Interviewer: What surface does this antibody Fv cover on its target, the head-tail adaptor protein from Bacteroides?

Designer: Mostly strands, mixing hydrophobic and charged side chains, along with parts of two loops. The structures and binding changes we discuss are all computed, with nothing measured at the bench.

Interviewer: The target sequence is: MRAGLLKETLIFEALTKEKTPSGAISKEYKEVFRCRAYRKKQSIITGDESAKEQFIGQMTVMLVRKYPQITYNCRVKWAECTWEIKMIEPRDNELTLTLKKLNT

The starting binder is: VH: QVQLVQSGAEVKKPGSSVKVSCKASGGTFSNRRFSWVRQAPGQGLEYLGYIVLIFDLDNYNEKFKGRVTITADKSTSTAYMELSSLRSEDTAVYYCARDGDKDFWIFGPLGVWGQGTMVTVSS VL: DVVMTQSPLSLPVTLGQPASISCRSSQSLEKDKGFIFLNWFQQRPGQSPRRLIYKGSNRASGVPDRFSGSGSGTDFTLKISRVEAEDVGVYYCMQGLQGPATFGQGTKLEIK

This is the structural model for those sequences.
């Protein structure tokens, strides 16, 4: 994958344990990694079971270089939205990421 | 309610090509993963690759890279697998399968299977 | 490639008795959030495979509750609580974590 095609930036967040001022343990998403990405495709996905289309969500396919920090524990910040990682598929020296937009 | 109907059995000579079709009905087509799996007589299952048409995604098992091509035609809701440079060891039943869940494909791999297509490669 | 190893490869069972099939992967198929990339398939004689279990333990639609999947990490088990005549066939585990998807060798279940 050519570096010039990697025009997007993905921020990967993971749940991180933190101690509150009261001494309790809380979990909050914090940035653990970021990298450049190529946005291959984006689409709205619908379900099988309706004569009217059942909305499932907005999906985006990204290509990134192969980084071990990219795991299913992460969520992704991109385009002012938060995305769930639905699939991480290795292919040669890159990963294909399939992302589903979260409704928050 | 999703059904996959494959093309009929084929007898081929070594060195030729075969193209197997898989027509889907009763479900969505372009936004689901269609996979191909083969089974030589008396043997186990071997994954060949997949296509997801709406995302322009395909991927192939390295063992078959260069010989296998997976395509799809949205207008006929038909997926295709073409295997070239056939050898006797390519004699197998070839299955298509679609992911079968309401959610995106990762929760239900190979949820719906076609009936299989016997391809025999012999001199 | 992730290697999937099943045992036993041949499983003769008395009708009405339980059966257990083991599947081991060369790397963990369990990820955070408890997601498990392990699937089970049944192939009756002369038929296409059908999916029995996905995500490690979820039964596919139409699969009798005498079938159950369990396990974590690299070790997984398919159990049939009471084997019936219709259960004769070959059972395959499959990993979906890393391309290409790979299958175990199969376990042939037969009635004694």
């Amino acid at each position: 994958m050519r570096a010039g095609l990697l025009k997007e930036t993905l921020i990967f967040e993971a749940l991180t344990k933190e101690k509150t001022p009261s001494g309790a343990i809380s979990k909050e998403y914090k940035e653990v990694f970021r990298c450049r990405a190529y946005r291959k495709k984006q689409s709205i996905i619908t379900g099988d079971e309706s004569a009217k289309e059942q909305f499932i969500g907005q999906m985006t396919v990204m290509l990134v270089r192969k980084y071990p920090q990219i795991t299913y524990n992460c969520r992704v910040k991109w385009a002012e939205c938060t995305w769930e990682i639905k699939m991480i598929e290795p292919r040669d020296n890159e990963l294909t990421l399939t992302l589903k937009k979260l409704n928050t | 309610q999703v059904q996959l109907v494959q093309s009929g059995a084929e007898v081929k000579k070594p060195g030729s090509s075969v193209k197997v079709s898989c027509k889907a009905s009763g479900g969505t087509f372009s936004n689901r993963r269609f996979s191909w799996v083969r089974q030589a007589p008396g043997q186990g299952l071997e994954y060949l690759g997949y296509i997801v048409l709406i995302f322009d995604l395909d991927n192939y098992n390295e063992k078959f890279k260069g010989r296998v091509t997976i395509t799809a035609d949205k207008s006929t809701s038909t997926a295709y697998m073409e295997l070239s440079s056939l050898r006797s060891e390519d004699t197998a039943v070839y299955y298509c399968a679609r992911d079968g869940d309401k959610d995106f494909w990762i929760f239900g791999p190979l949820g719906v299977w076609g009936q299989g297509t016997m391809v025999t490669v012999s001199s | 490639d992730v290697v999937m190893t099943q045992s036993p490869l041949s499983l003769p069972v008395t009708l009405g008795q339980p059966a257990s099939i083991s599947c081991r992967s060369s790397q963990s198929l369990e990820k955070d959030k408890g997601f498990i990339f392990l699937n089970w398939f049944q192939q009756r004689p002369g038929q296409s495979p059908r999916r029995l279990i996905y995500k490690g333990s979820n039964r596919a639609s139409g699969v009798p509750d005498r079938f159950s999947g369990s396990g974590s990490g690299t070790d997984f088990t398919l159990k049939i609580s009471r084997v019936e005549a219709e259960d004769v066939g070959v059972y395959y585990c499959m990993q979906g974590l890393q391309g290409p998807a790979t299958f175990g060798q199969g376990t042939k279940l037969e009635i004694k």

Numbering runs sequentially along each chain. H: and L: mark the binder's heavy and light chains, and target residues have no prefix.

The first swap is H:Ile106Pro, in CDR-H3, where isoleucine rests against Lys86 and Met87. Would this variant bind more weakly than the start, or more strongly?

Designer: More weakly, the prediction says. Proline keeps both contacts, and new ones appear elsewhere with Ile56 and Tyr72, but the H:Arg98 salt bridge to Asp48 goes, as does some packing on Ile45 and Asn73. Proline's rigid backbone may reshape the loop.

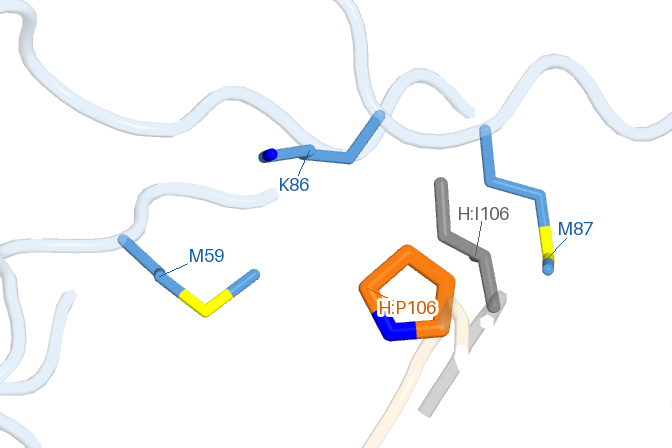
H:Ile106Pro beside Met59, Lys86 and Met87, with the old side chain gray, the new one orange and target residues blue. Dashes in these pictures mark polar contacts in a single prediction; the text goes by what most predictions agree on, which may be fewer bonds.

Interviewer: In CDR-H2, H:Leu57 touches Val61. After H:Leu57Tyr, does binding go down?

Designer: Yes, predicted binding falls sharply, and the binder has no reliable placement. The space may be too tight for a large ring with a polar tip.

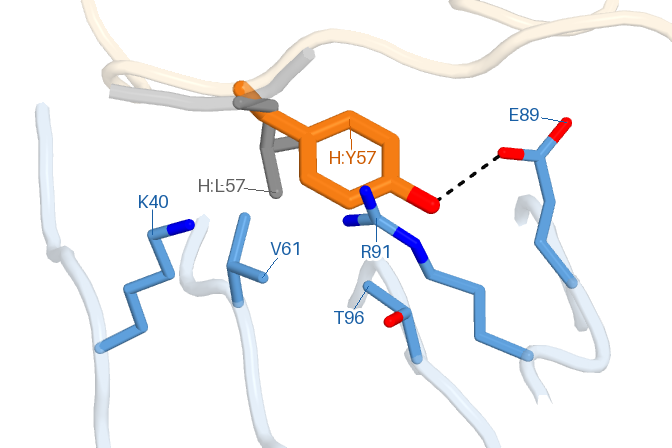
H:Leu57Tyr near Lys40, Val61 and Thr96.

Interviewer: H:Arg32, in CDR-H1, hydrogen-bonds to the backbone of Thr46. What does H:Arg32Ala do to binding?

Designer: It weakens predicted binding and leaves the docking uncertain. A methyl side chain cannot make that bond, which probably matters.

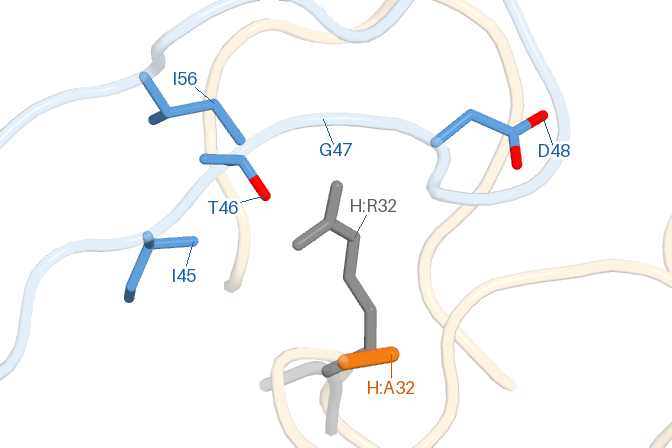
H:Arg32Ala near Ile45, Thr46 and Asp48.

Interviewer: H:Arg98, in CDR-H3, makes the salt bridge to Asp48. Would H:Arg98Lys bind more weakly or more strongly?

Designer: More weakly, by prediction, with no dependable structure to inspect. Lysine keeps the charge, so arginine's reach and forked, hydrogen-bonding tip may count too.

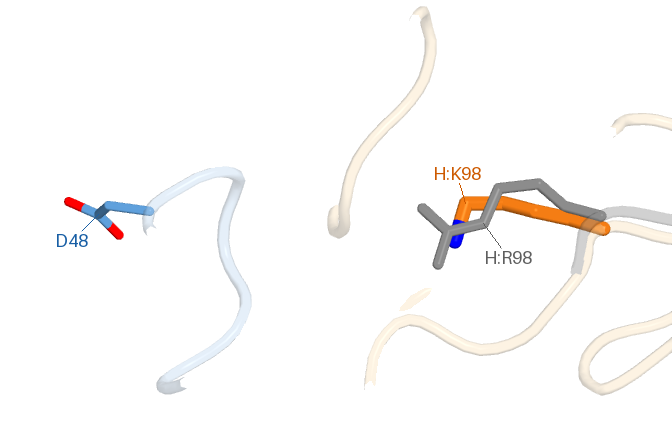
H:Arg98Lys beside Asp48.

Interviewer: H:Phe55, in CDR-H2, lies against Lys41, Ser43, Ile45, Met59 and Val61. Does binding drop after H:Phe55Leu?

Designer: No, it is predicted to stay about level. Leucine keeps only Val61, the binder shifts, and H:Thr28 and H:Arg98 let go of Asp48. Those losses don't explain the level result, though a smaller hydrophobic group seems tolerable. The start remains the best design so far.

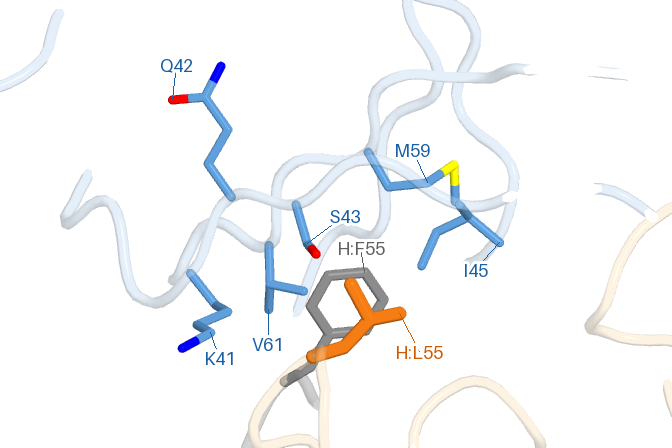
H:Phe55Leu among Lys41, Ser43, Ile45, Met59 and Val61.

Interviewer: H:Val52, in the same loop, has no stable contact with the target. What does H:Val52Phe do?

Designer: It strengthens predicted binding and is carried forward. The ring makes no stable contact either, but H:Leu57 gains Thr96 while H:Phe55 loses Ser43. The effect may be indirect, through the way the loop sits.

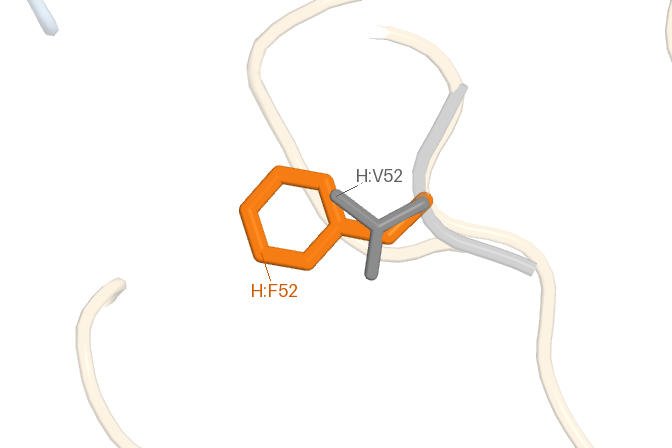
H:Val52Phe, with no target residue close enough to draw.

Interviewer: H:Asn31, in CDR-H1, touches Ile45 and hydrogen-bonds to Thr46. Would H:Asn31Ile bind more weakly than the best design so far, or more strongly?

Designer: Far more weakly, as modelled, and no trustworthy complex emerges. Isoleucine lacks the amide for that bond, and its branching may crowd the site.

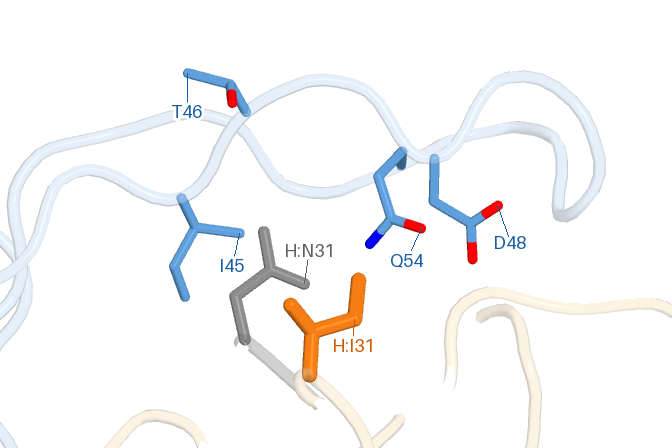
H:Asn31Ile near Ile45, Thr46 and Asp48.

Interviewer: Back to H:Arg98 and its salt bridge with Asp48. After H:Arg98Gly, does binding go down?

Designer: Yes, steeply in the prediction, and the binder's position is unresolved. Glycine removes both charge and bulk and may loosen the loop's base, which would fit a larger loss than with lysine.

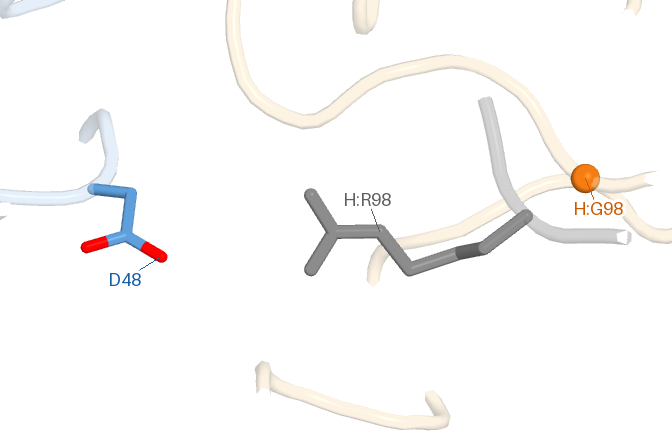
H:Arg98Gly beside Asp48.

Interviewer: What does H:Arg32Ser do, replacing the arginine that bonds to the Thr46 backbone?

Designer: It greatly weakens computed binding, leaving no contacts to trust. Serine can hydrogen-bond but is probably too short. Together with alanine, it suggests that this position needs length.

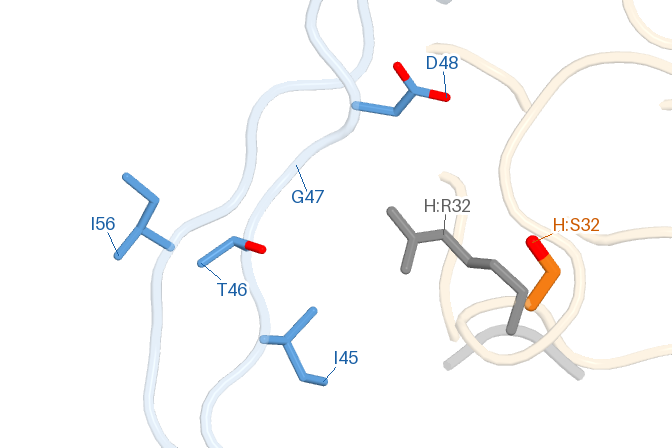
H:Arg32Ser near Thr46, Gly47 and Asp48.

Interviewer: In CDR-L3, L:Leu97 leans on Tyr72 and hydrogen-bonds to it through its own backbone. Would L:Leu97Phe be weaker or stronger?

Designer: Probably neither; the predictions are roughly equal, and leucine stays. Phenylalanine still meets Tyr72, although that backbone bond goes, as does one from L:Asp32 to Asn73. Either hydrophobic side chain may cover the tyrosine adequately.

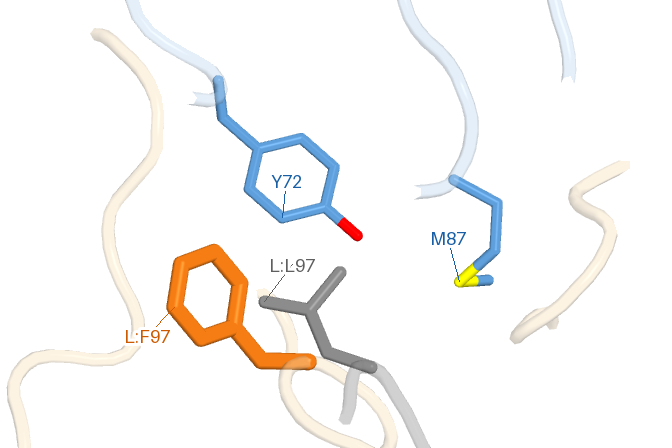
L:Leu97Phe near Tyr72 and Met87.

Interviewer: H:Tyr50, in CDR-H2, now hydrogen-bonds to Glu89 and Arg91 and also rests on Glu89. Does binding fall after H:Tyr50Asn?

Designer: Yes, it is expected to fall. Asparagine has no lasting target contact, though H:Phe55 regains Ser43. The amide is polar but probably cannot span the distance that tyrosine does.

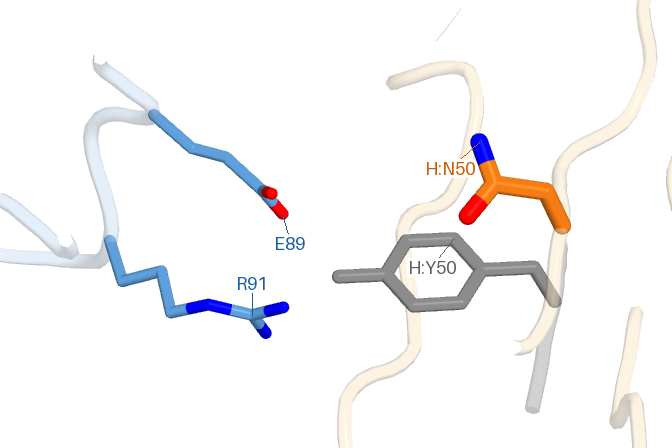
H:Tyr50Asn near Glu89 and Arg91.

Interviewer: H:Phe55 currently touches Lys41, Ile45, Met59 and Val61. What does H:Phe55Arg do to binding?

Designer: It weakens predicted binding severely, with no convincing docking. Since leucine is tolerated, the likely trouble is a positive charge on a largely hydrophobic patch beside Lys41.

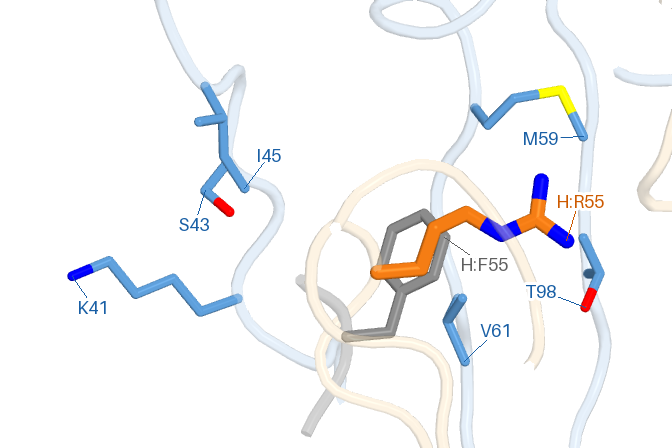
H:Phe55Arg among Lys41, Ile45, Met59 and Val61.

Interviewer: The next round is H:Phe107Trp + L:Phe35Asn. At this stage H:Phe107, in CDR-H3, has no stable target contact, and L:Phe35, in CDR-L1, only grazes Glu84. Weaker or stronger?

Designer: Stronger, according to the prediction, so both swaps are kept. Neither new residue holds a steady contact, and H:Asn59 loses its packing against Glu89. The contacts don't account for the gain, and neither swap can be credited alone.

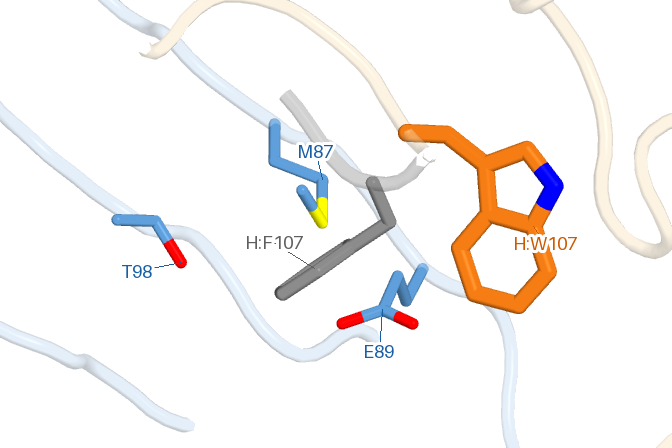
H:Phe107Trp near Met87, Glu89 and Thr98.

Interviewer: H:Leu57 now sits against Lys40, Val61 and Thr96. After H:Leu57Asp, does binding go down?

Designer: Yes, modelled binding drops a long way, and no reliable arrangement appears. Despite the nearby lysine, burying a carboxylate against Val61 is probably costly. With tyrosine also faring badly, the site seems to prefer a medium-sized hydrophobic group.

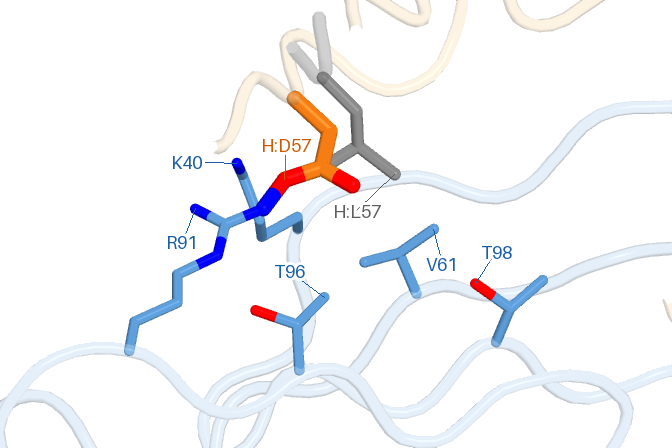
H:Leu57Asp near Lys40, Val61 and Thr96.

Interviewer: L:Pro100, in CDR-L3, makes no consistent contact with the target. What does L:Pro100Leu do?

Designer: It strengthens predicted binding and is kept. Leucine only brushes Glu89, but L:Leu97 gains a backbone hydrogen bond to Tyr72, and L:Gln98 settles against Pro90. Removing proline may let the loop position those neighbours better.

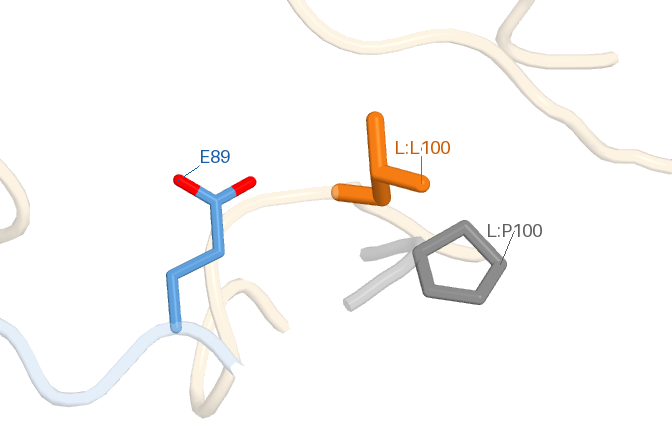
L:Pro100Leu near Glu89.

Interviewer: Which design comes out best overall?

Designer: The one with H:Val52Phe + H:Phe107Trp + L:Phe35Asn + L:Pro100Leu. It is predicted to bind far better than the start, with a confidently modelled interface. Its sequence is: VH: QVQLVQSGAEVKKPGSSVKVSCKASGGTFSNRRFSWVRQAPGQGLEYLGYIFLIFDLDNYNEKFKGRVTITADKSTSTAYMELSSLRSEDTAVYYCARDGDKDFWIWGPLGVWGQGTMVTVSS VL: DVVMTQSPLSLPVTLGQPASISCRSSQSLEKDKGNIFLNWFQQRPGQSPRRLIYKGSNRASGVPDRFSGSGSGTDFTLKISRVEAEDVGVYYCMQGLQGLATFGQGTKLEIK

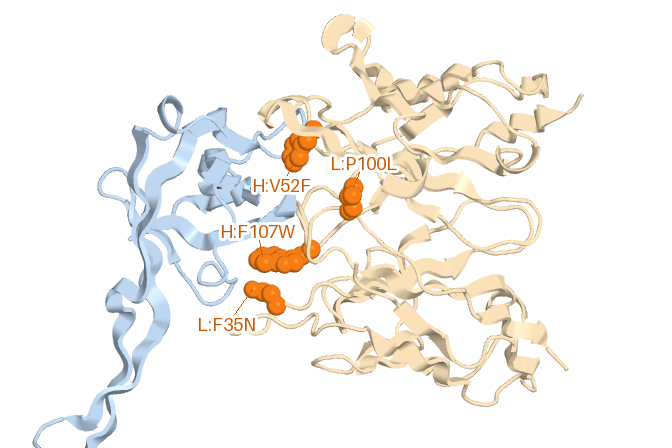
The whole final complex, with the target pale blue, the binder pale orange and side chains that differ from the start as orange spheres.

Interviewer: So what does this target want from a binder?

Designer: The predictions favor hydrophobic side chains over the strands around Val61: phenylalanine or leucine at H:55, and leucine at H:57. Around Thr46 and Asp48 they favor specific polar partners, namely the amide of H:Asn31 and the long side chains of H:Arg32 and H:Arg98. H:Tyr50 supplies the reach for Glu89 and Arg91, H:Ile106 covers Lys86 and Met87, and either leucine or phenylalanine at L:97 suits Tyr72.

They argue against charge on the hydrophobic patch, tyrosine at H:57, proline at H:106, and shortening the polar partners or making them nonpolar. With those contacts in place, they favor exploring loop positions that touch the target little or not at all, where a swap may help its neighbours fit.